Our target was the Mga helix-turn-helix domain-containing protein.

Its sequence, possibly a single domain: MQTQEAIKKYLLNKKSVTKLNIFLFLAEHPFFITTHYLADYFEMSDSNFLLYLQELEQDFMTLDLEDVSLIRQKKFVQLDLKNTDSAKCYYELFGKYCLESTNFKILTALLEPTGHSIVSISQTTNYSSSYLYSKMKAVNQFLKLYGIAFKFTAKGKKS

The starting minibinder: MSKEEIIEYGDKIFERVMKKLGIKFSDDDDDDDDDDDDKSVKKKIYKILRRFFKGEIDEIGKR

The predicted pose of the binder on its target:
Amino acid sequence: MQTQEAIKKYLLNKKSVTKLNIFLFLAEHPFFITTHYLADYFEMSDSNFLLYLQELEQDFMTLDLEDVSLIRQKKFVQLDLKNTDSAKCYYELFGKYCLESTNFKILTALLEPTGHSIVSISQTTNYSSSYLYSKMKAVNQFLKLYGIAFKFTAKGKKS
Amino acid sequence: MSKEEIIEYGDKIFERVMKKLGIKFSDDDDDDDDDDDDKSVKKKIYKILRRFFKGEIDEIGKR
């Protein structure tokens, strides 16, 4: 059985995992922290960290989390949840990031009745067949950890 | 939120995510005539995804 963190890093886009970790850190430290300290903590440049904060703010707006905001004063930031439960906000973000994730979308497409067909998966995910073939090795490596051997049918031909 | 409320909310999010992806996963539909290998693989994949969501619920519940 893989650790929850290892599974999350595979099933979510790397950027999404980082945003979830930023959210959790800010939620657990409900006070102003310099963006420089946070950028160092998350091992990125100050400018790149500010882009993550901008994306996280946009994600709050997209999810209609009206009471959740980042309060920014020059070089400081604080997460303001007001009366919103942090677990509820976290799960809203988590669900959004699952819907956006390449690997999560591929795995869920495999649940469809025709999910073994490369053409069907391409239609479900809107990824090209060539892109899906390029992902096949990583998908199979992940599934192998659970004792699953899976193979796409090539060019509409059933396995 | 209580731990029970966190679990219920997480389950609601899982259902919403699967619905938005167009995934139909009903217990009522699983008992029928089909290939054991294909259905078994899909059931295992579904279990992985469900355990993934439950694992996040457990991690948040520790806080």

Every structure and every verdict on binding here came from computed predictions, not from measurements.

We began with E56K, in the binder's second helix, and it was predicted to be neutral. The glutamate had formed a salt bridge with the target's K8, hydrogen-bonded to Q4 and Y90, and rested against F94. Lysine gave all that up and only grazed target Y91, while the binder's F52 rearranged its contacts and its F25 reached target L111. Those shifts may have compensated, but the contacts did not really explain the tolerance. The starting design remained the incumbent.

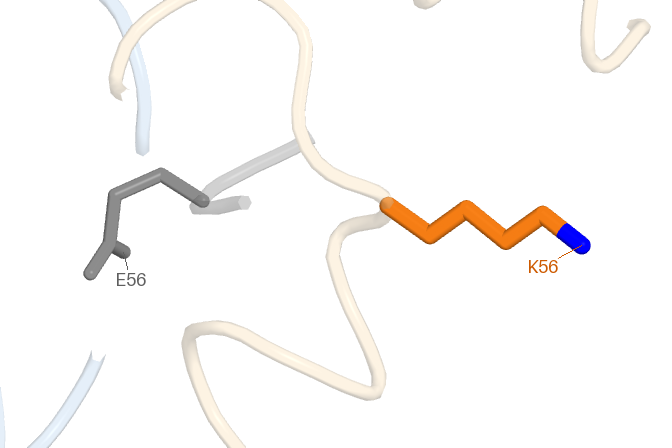
E56K, with the old binder laid onto the new pose, the old side chain gray and the new one orange; target residues, blue in close-ups, were too distant to draw here. Here and below, any dashes link polar atoms that lie close in one sampled model; the text follows the consensus of the predictions, so the two can differ.

V41I, earlier in the same helix, also made no real difference to the prediction. Valine had leaned on the target's I148, and isoleucine merely skimmed I148, A149 and K158. The extra carbon apparently found no pocket to fill.

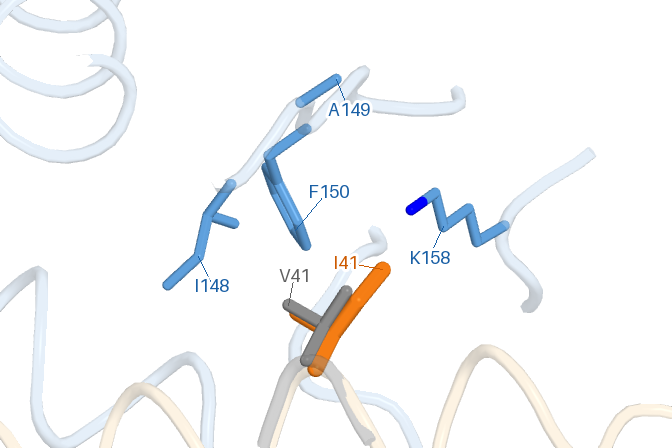
V41I beside target residues I148, A149, F150 and K158.

Next door, K42N ranked level with the incumbent. Lysine had donated hydrogen bonds to the target backbone at L110 and E112 and lain against L111 and P113. The shorter asparagine kept the L111 contact and bonded to target H116 instead, so one polar attachment may have stood in for another.

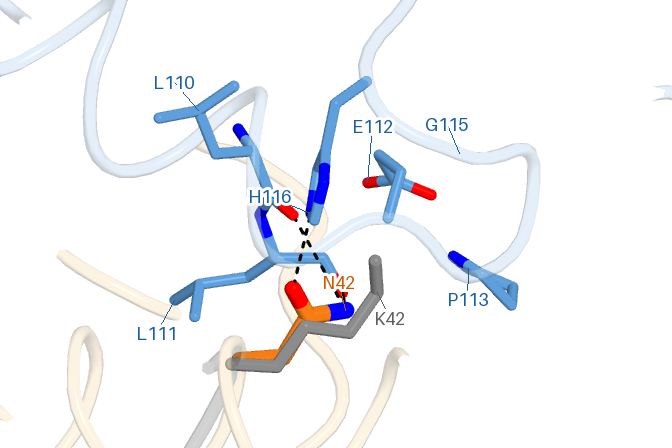
K42N with target residues L110 to P113, G115 and H116.

I57K, farther along the second helix, was likewise predicted to be neutral. Isoleucine had touched the target's Y91 and hydrogen-bonded to it through the binder backbone, whereas lysine found no lasting partner. The backbone of the binder's G55 picked up a bond to Y91, which perhaps offset the loss.

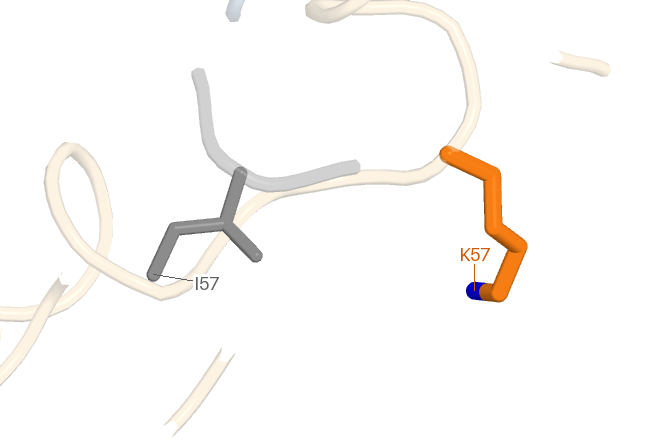
I57K, with the old binder superposed on the new pose and no target residue near enough to draw.

Then came M1Y, I6V, Y9D and L21N together, for a large predicted loss. At the binder's N-terminus, Y1 still met the target's D85, and in the first helix V6 still met Y91. Aspartate at position 9, however, gave up the tyrosine's contact with target Y91 and its hydrogen bond to E92. Asparagine at 21 bonded to target T108 but no longer covered L99 and F104. Uncovering that hydrophobic surface was a plausible cost, although no single mutation could be blamed.

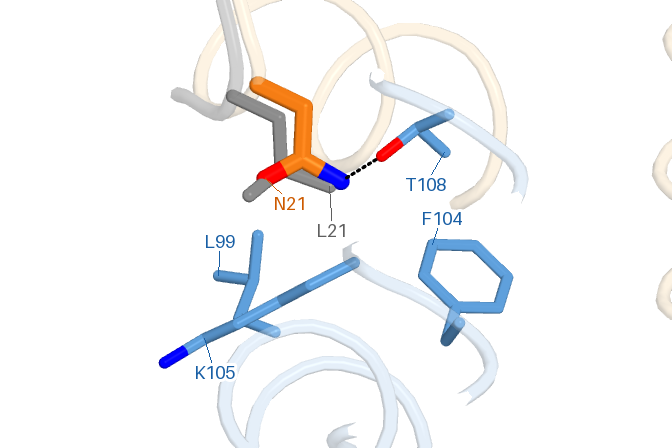
L21N among target residues L99, F104, K105 and T108.

The mutant carrying V17Y, I23S, K42V and E59S came out far behind in the prediction. In the first helix, V17 had nestled against the target's G95, L99 and F104; the bulky tyrosine retained only L99. In the following loop, serine at 23 lost the isoleucine's hold on target T108 and L111. Valine at 42 could not make lysine's hydrogen bonds, and serine at 59 kept only glancing contacts. Poorer nonpolar packing again seemed a likely contributor.

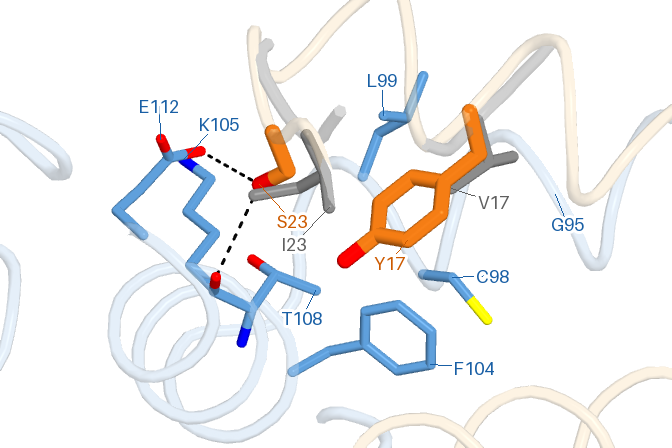
V17Y and I23S with target residues including G95, L99, F104, T108 and E112.

I6L, in the first helix, was predicted to strengthen binding and became the new incumbent. Isoleucine had contacted the target's A87 and Y91, while leucine contacted only Y91, so the contacts offered no obvious explanation. Leucine generally suits a helix better than the beta-branched isoleucine, and that may have helped. The following mutants were built on I6L.

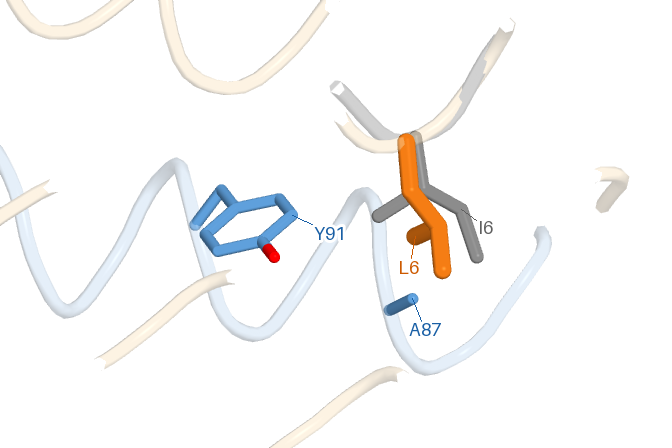
I6L next to target residues A87 and Y91.

Combining I13S, R16E, K42A and I60L was predicted to be deleterious. Serine at 13 still reached the target's Y91, though with a smaller, polar side chain. Reversing the charge at 16 removed a salt bridge to target E92, and alanine at 42 dropped the bonds to the target backbone. Leucine at 60, near the end of the second helix, exchanged target A87 for Y91. This mutant alone could not tell us how the cost was shared.

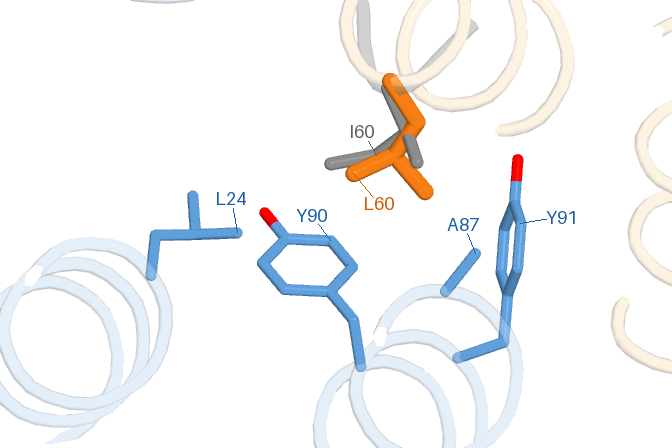
I60L with target residues L24, A87, Y90 and Y91.

On its own, I60L ranked about the same as the incumbent and was not kept. Leucine again stayed against the target's Y90 and traded A87 for Y91. Either aliphatic side chain seemed to suit this aromatic surface, suggesting that the preceding loss arose from the other mutations.

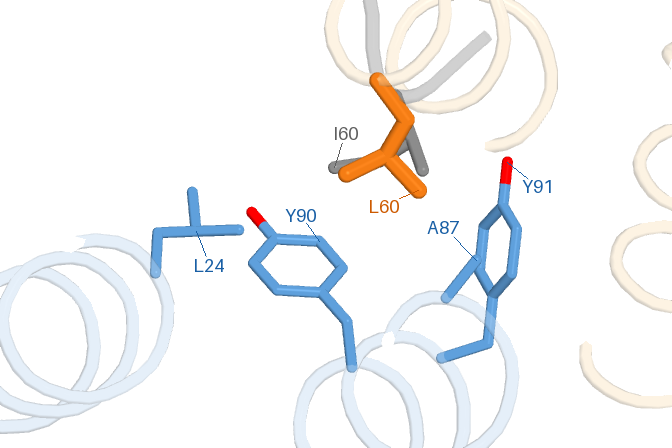
I60L facing target residues L24, A87, Y90 and Y91.

D38E, near the start of the second helix, brought neither a predicted gain nor a loss. Aspartate had hydrogen-bonded to the target's H116, and the longer glutamate simply rested against it. The charge and the partner were preserved, which may have been enough.

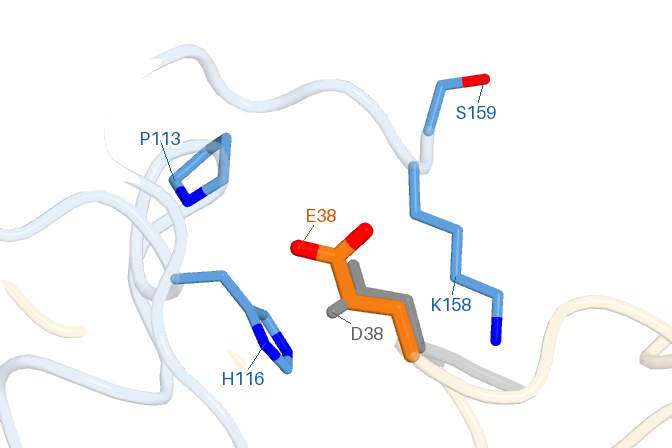
D38E near target residues P113, H116, K158 and S159.

With L6V, V17Y, L21S and K44V, the design ranked far lower. Valine at 44 preserved the contact with the target's I148, but valine at 6 fell away from Y91. Tyrosine at 17 lost target F104, and serine at 21 lost both L99 and F104. The binder's M18, K20 and F52 also shed contacts with that region. Notice the shared feature: each large loss so far had altered binder position 17 or 21 and reduced contact with target F104. That was suggestive, although neither position had been changed alone.

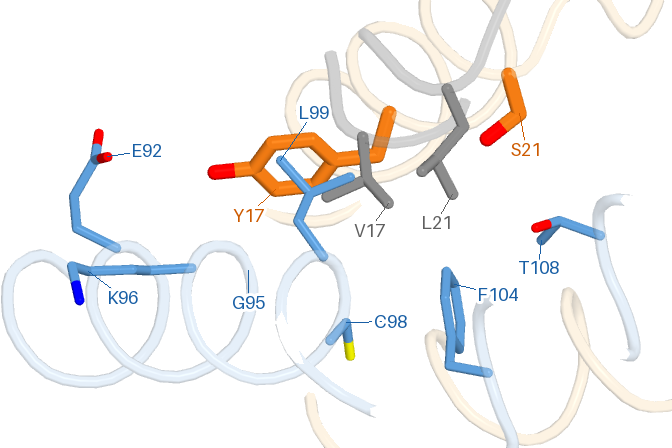
V17Y and L21S with target residues including G95, C98, L99, F104 and T108.

L6G, K20E, R51N and I60L were together predicted to be neutral. Glycine at 6 left just a trace of contact with the target's Y91, while leucine at 60 added contact with that ring. Glutamate at 20 lay against target L99 as lysine had, presumably using the nonpolar stem common to both. Position 51 only brushed target Q4, before and after. So a large side chain at 6 appeared dispensable, at least in this company.

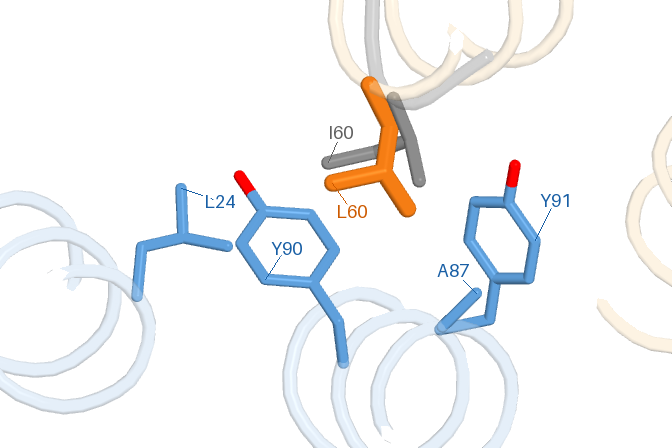
I60L alongside target residues L24, A87, Y90 and Y91.

I13S by itself was predicted to weaken binding. In the middle of the first helix, isoleucine had sat against the target's Y91, and serine hardly reached it. The likely cost was hydrophobic contact surrendered with nothing in return, which could also have contributed to the earlier loss that included I13S.

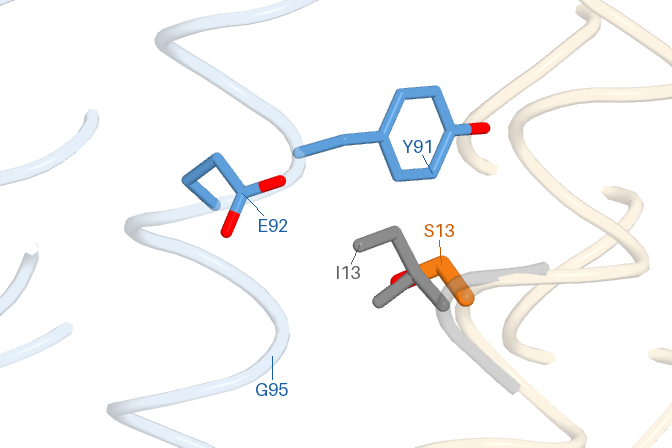
I13S opposite target residues Y91, E92 and G95.

F25Y, in the loop between the binder's helices, left the ranking essentially unchanged. Phenylalanine had no consistent partner, while tyrosine settled against the target's L111. An added contact was evidently not enough, perhaps because the second helix already covered much of that leucine.

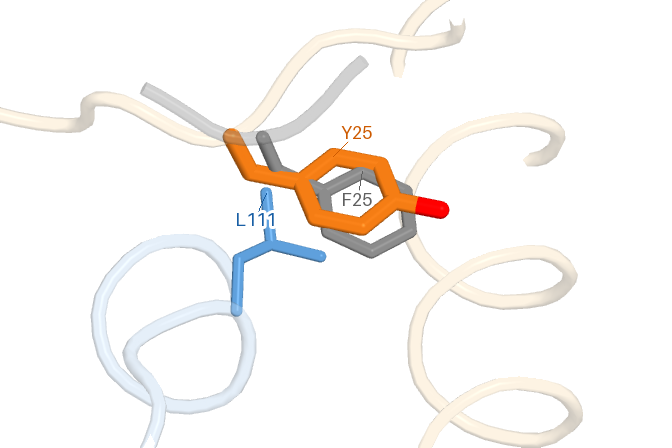
F25Y and target residue L111.

A mutant with Y9F, D36P, K42M and L49M came out behind in the prediction. Phenylalanine at 9 kept the ring contacts with the target's K88, Y91 and E92 but had no hydroxyl to bond to E92. Methionine at 42 stayed on target L111 without bonding to the nearby backbone. Methionine at 49 had the same neighbors as leucine, target F104, L107 and T108, and loop position 36 remained off the interface. The missing hydrogen bonds might have mattered, but so might a loop stiffened by proline or the greater flexibility of methionine.

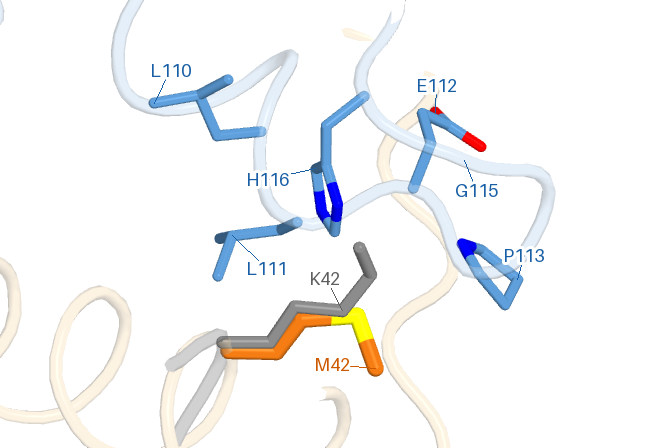
K42M beside target residues L110 to P113, G115 and H116.

M1P, G10A, I13S and I60L together were predicted to be beneficial, and all four passed into the new incumbent. Proline at 1 stayed against the target's D85 but lost the backbone hydrogen bond, and the binder's Y9 switched its own bond from target E92 to D85. The other mutations converged on target Y91. Alanine at 10 made firm contact where glycine had scarcely made any, leucine at 60 reached the ring, and serine at 13 now hydrogen-bonded to the Y91 backbone.

Remember that I13S alone had been a predicted loss and I60L alone neutral. Alanine may have steadied the helix and helped place the serine, or the other changes may simply have outweighed the serine's cost. Neither M1P nor G10A was tried separately, so the credit belonged to the combination.

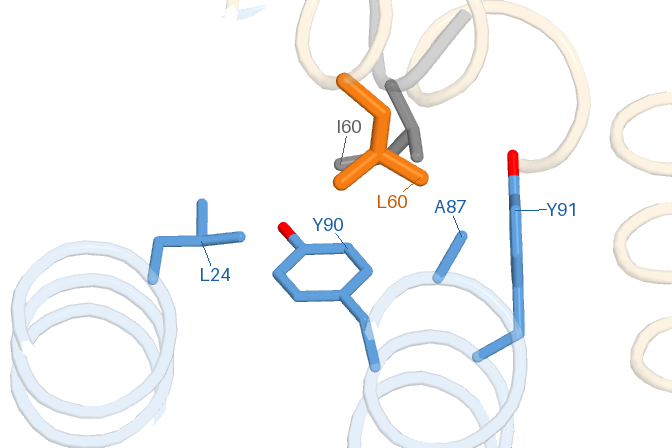
I60L among target residues L24, A87, Y90 and Y91.

On this new background, D38E was again predicted to be neutral, and the incumbent stood. Glutamate kept contact with the target's H116 but lost the aspartate's hydrogen bond, a further sign that this bond contributed little.

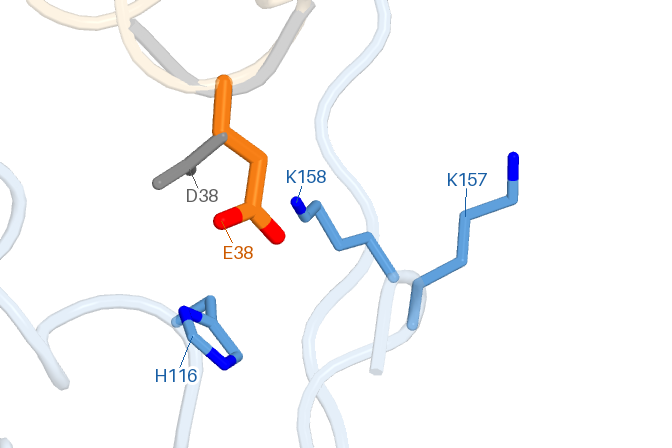
D38E with target residues H116, K157 and K158.

The best design overall thus carried M1P, I6L, G10A, I13S and I60L. It ranked higher than the starting design, and its interface was predicted with confidence.

Its sequence: PSKEELIEYADKSFERVMKKLGIKFSDDDDDDDDDDDDKSVKKKIYKILRRFFKGEIDELGKR

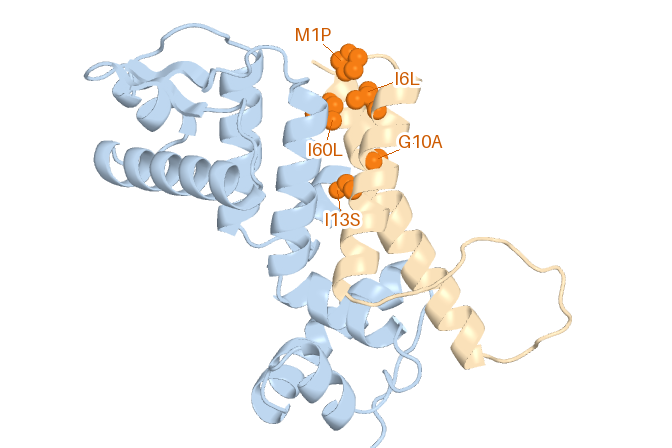
The whole final complex, with the target pale blue, the binder pale orange and the side chains that differed from the start as orange spheres.

So what did this target want from a binder? Above all, the predictions favored nonpolar cover over its L99, F104, T108 and L111, supplied by the binder's V17, L21 and I23. Mutants with a bulky tyrosine at 17 or a small polar residue at 21 or 23 fell far behind, always alongside other mutations. The binder's I45, I48, L49, F52 and F53 extended that hydrophobic face in the models, though their importance went largely untested.

Around the target's Y91, the predictions favored a close fit from binder positions 9, 10, 13 and 60: tyrosine at 9, alanine at 10 and an aliphatic residue at 60, with leucine preferred over isoleucine at nearby 6. Serine at 13 was a change to avoid alone, and appeared in a gain only in the combination where it bonded to the target backbone.

Polar contacts were more forgiving, since single changes at binder positions 38, 42 and 56 were predicted to be neutral. Keeping Y9, R16 and K42 was still the cautious choice, because every combination that replaced one of them ranked lower. The clearest thing to avoid, in these predictions, was pulling aliphatic side chains away from the target's L99 and F104.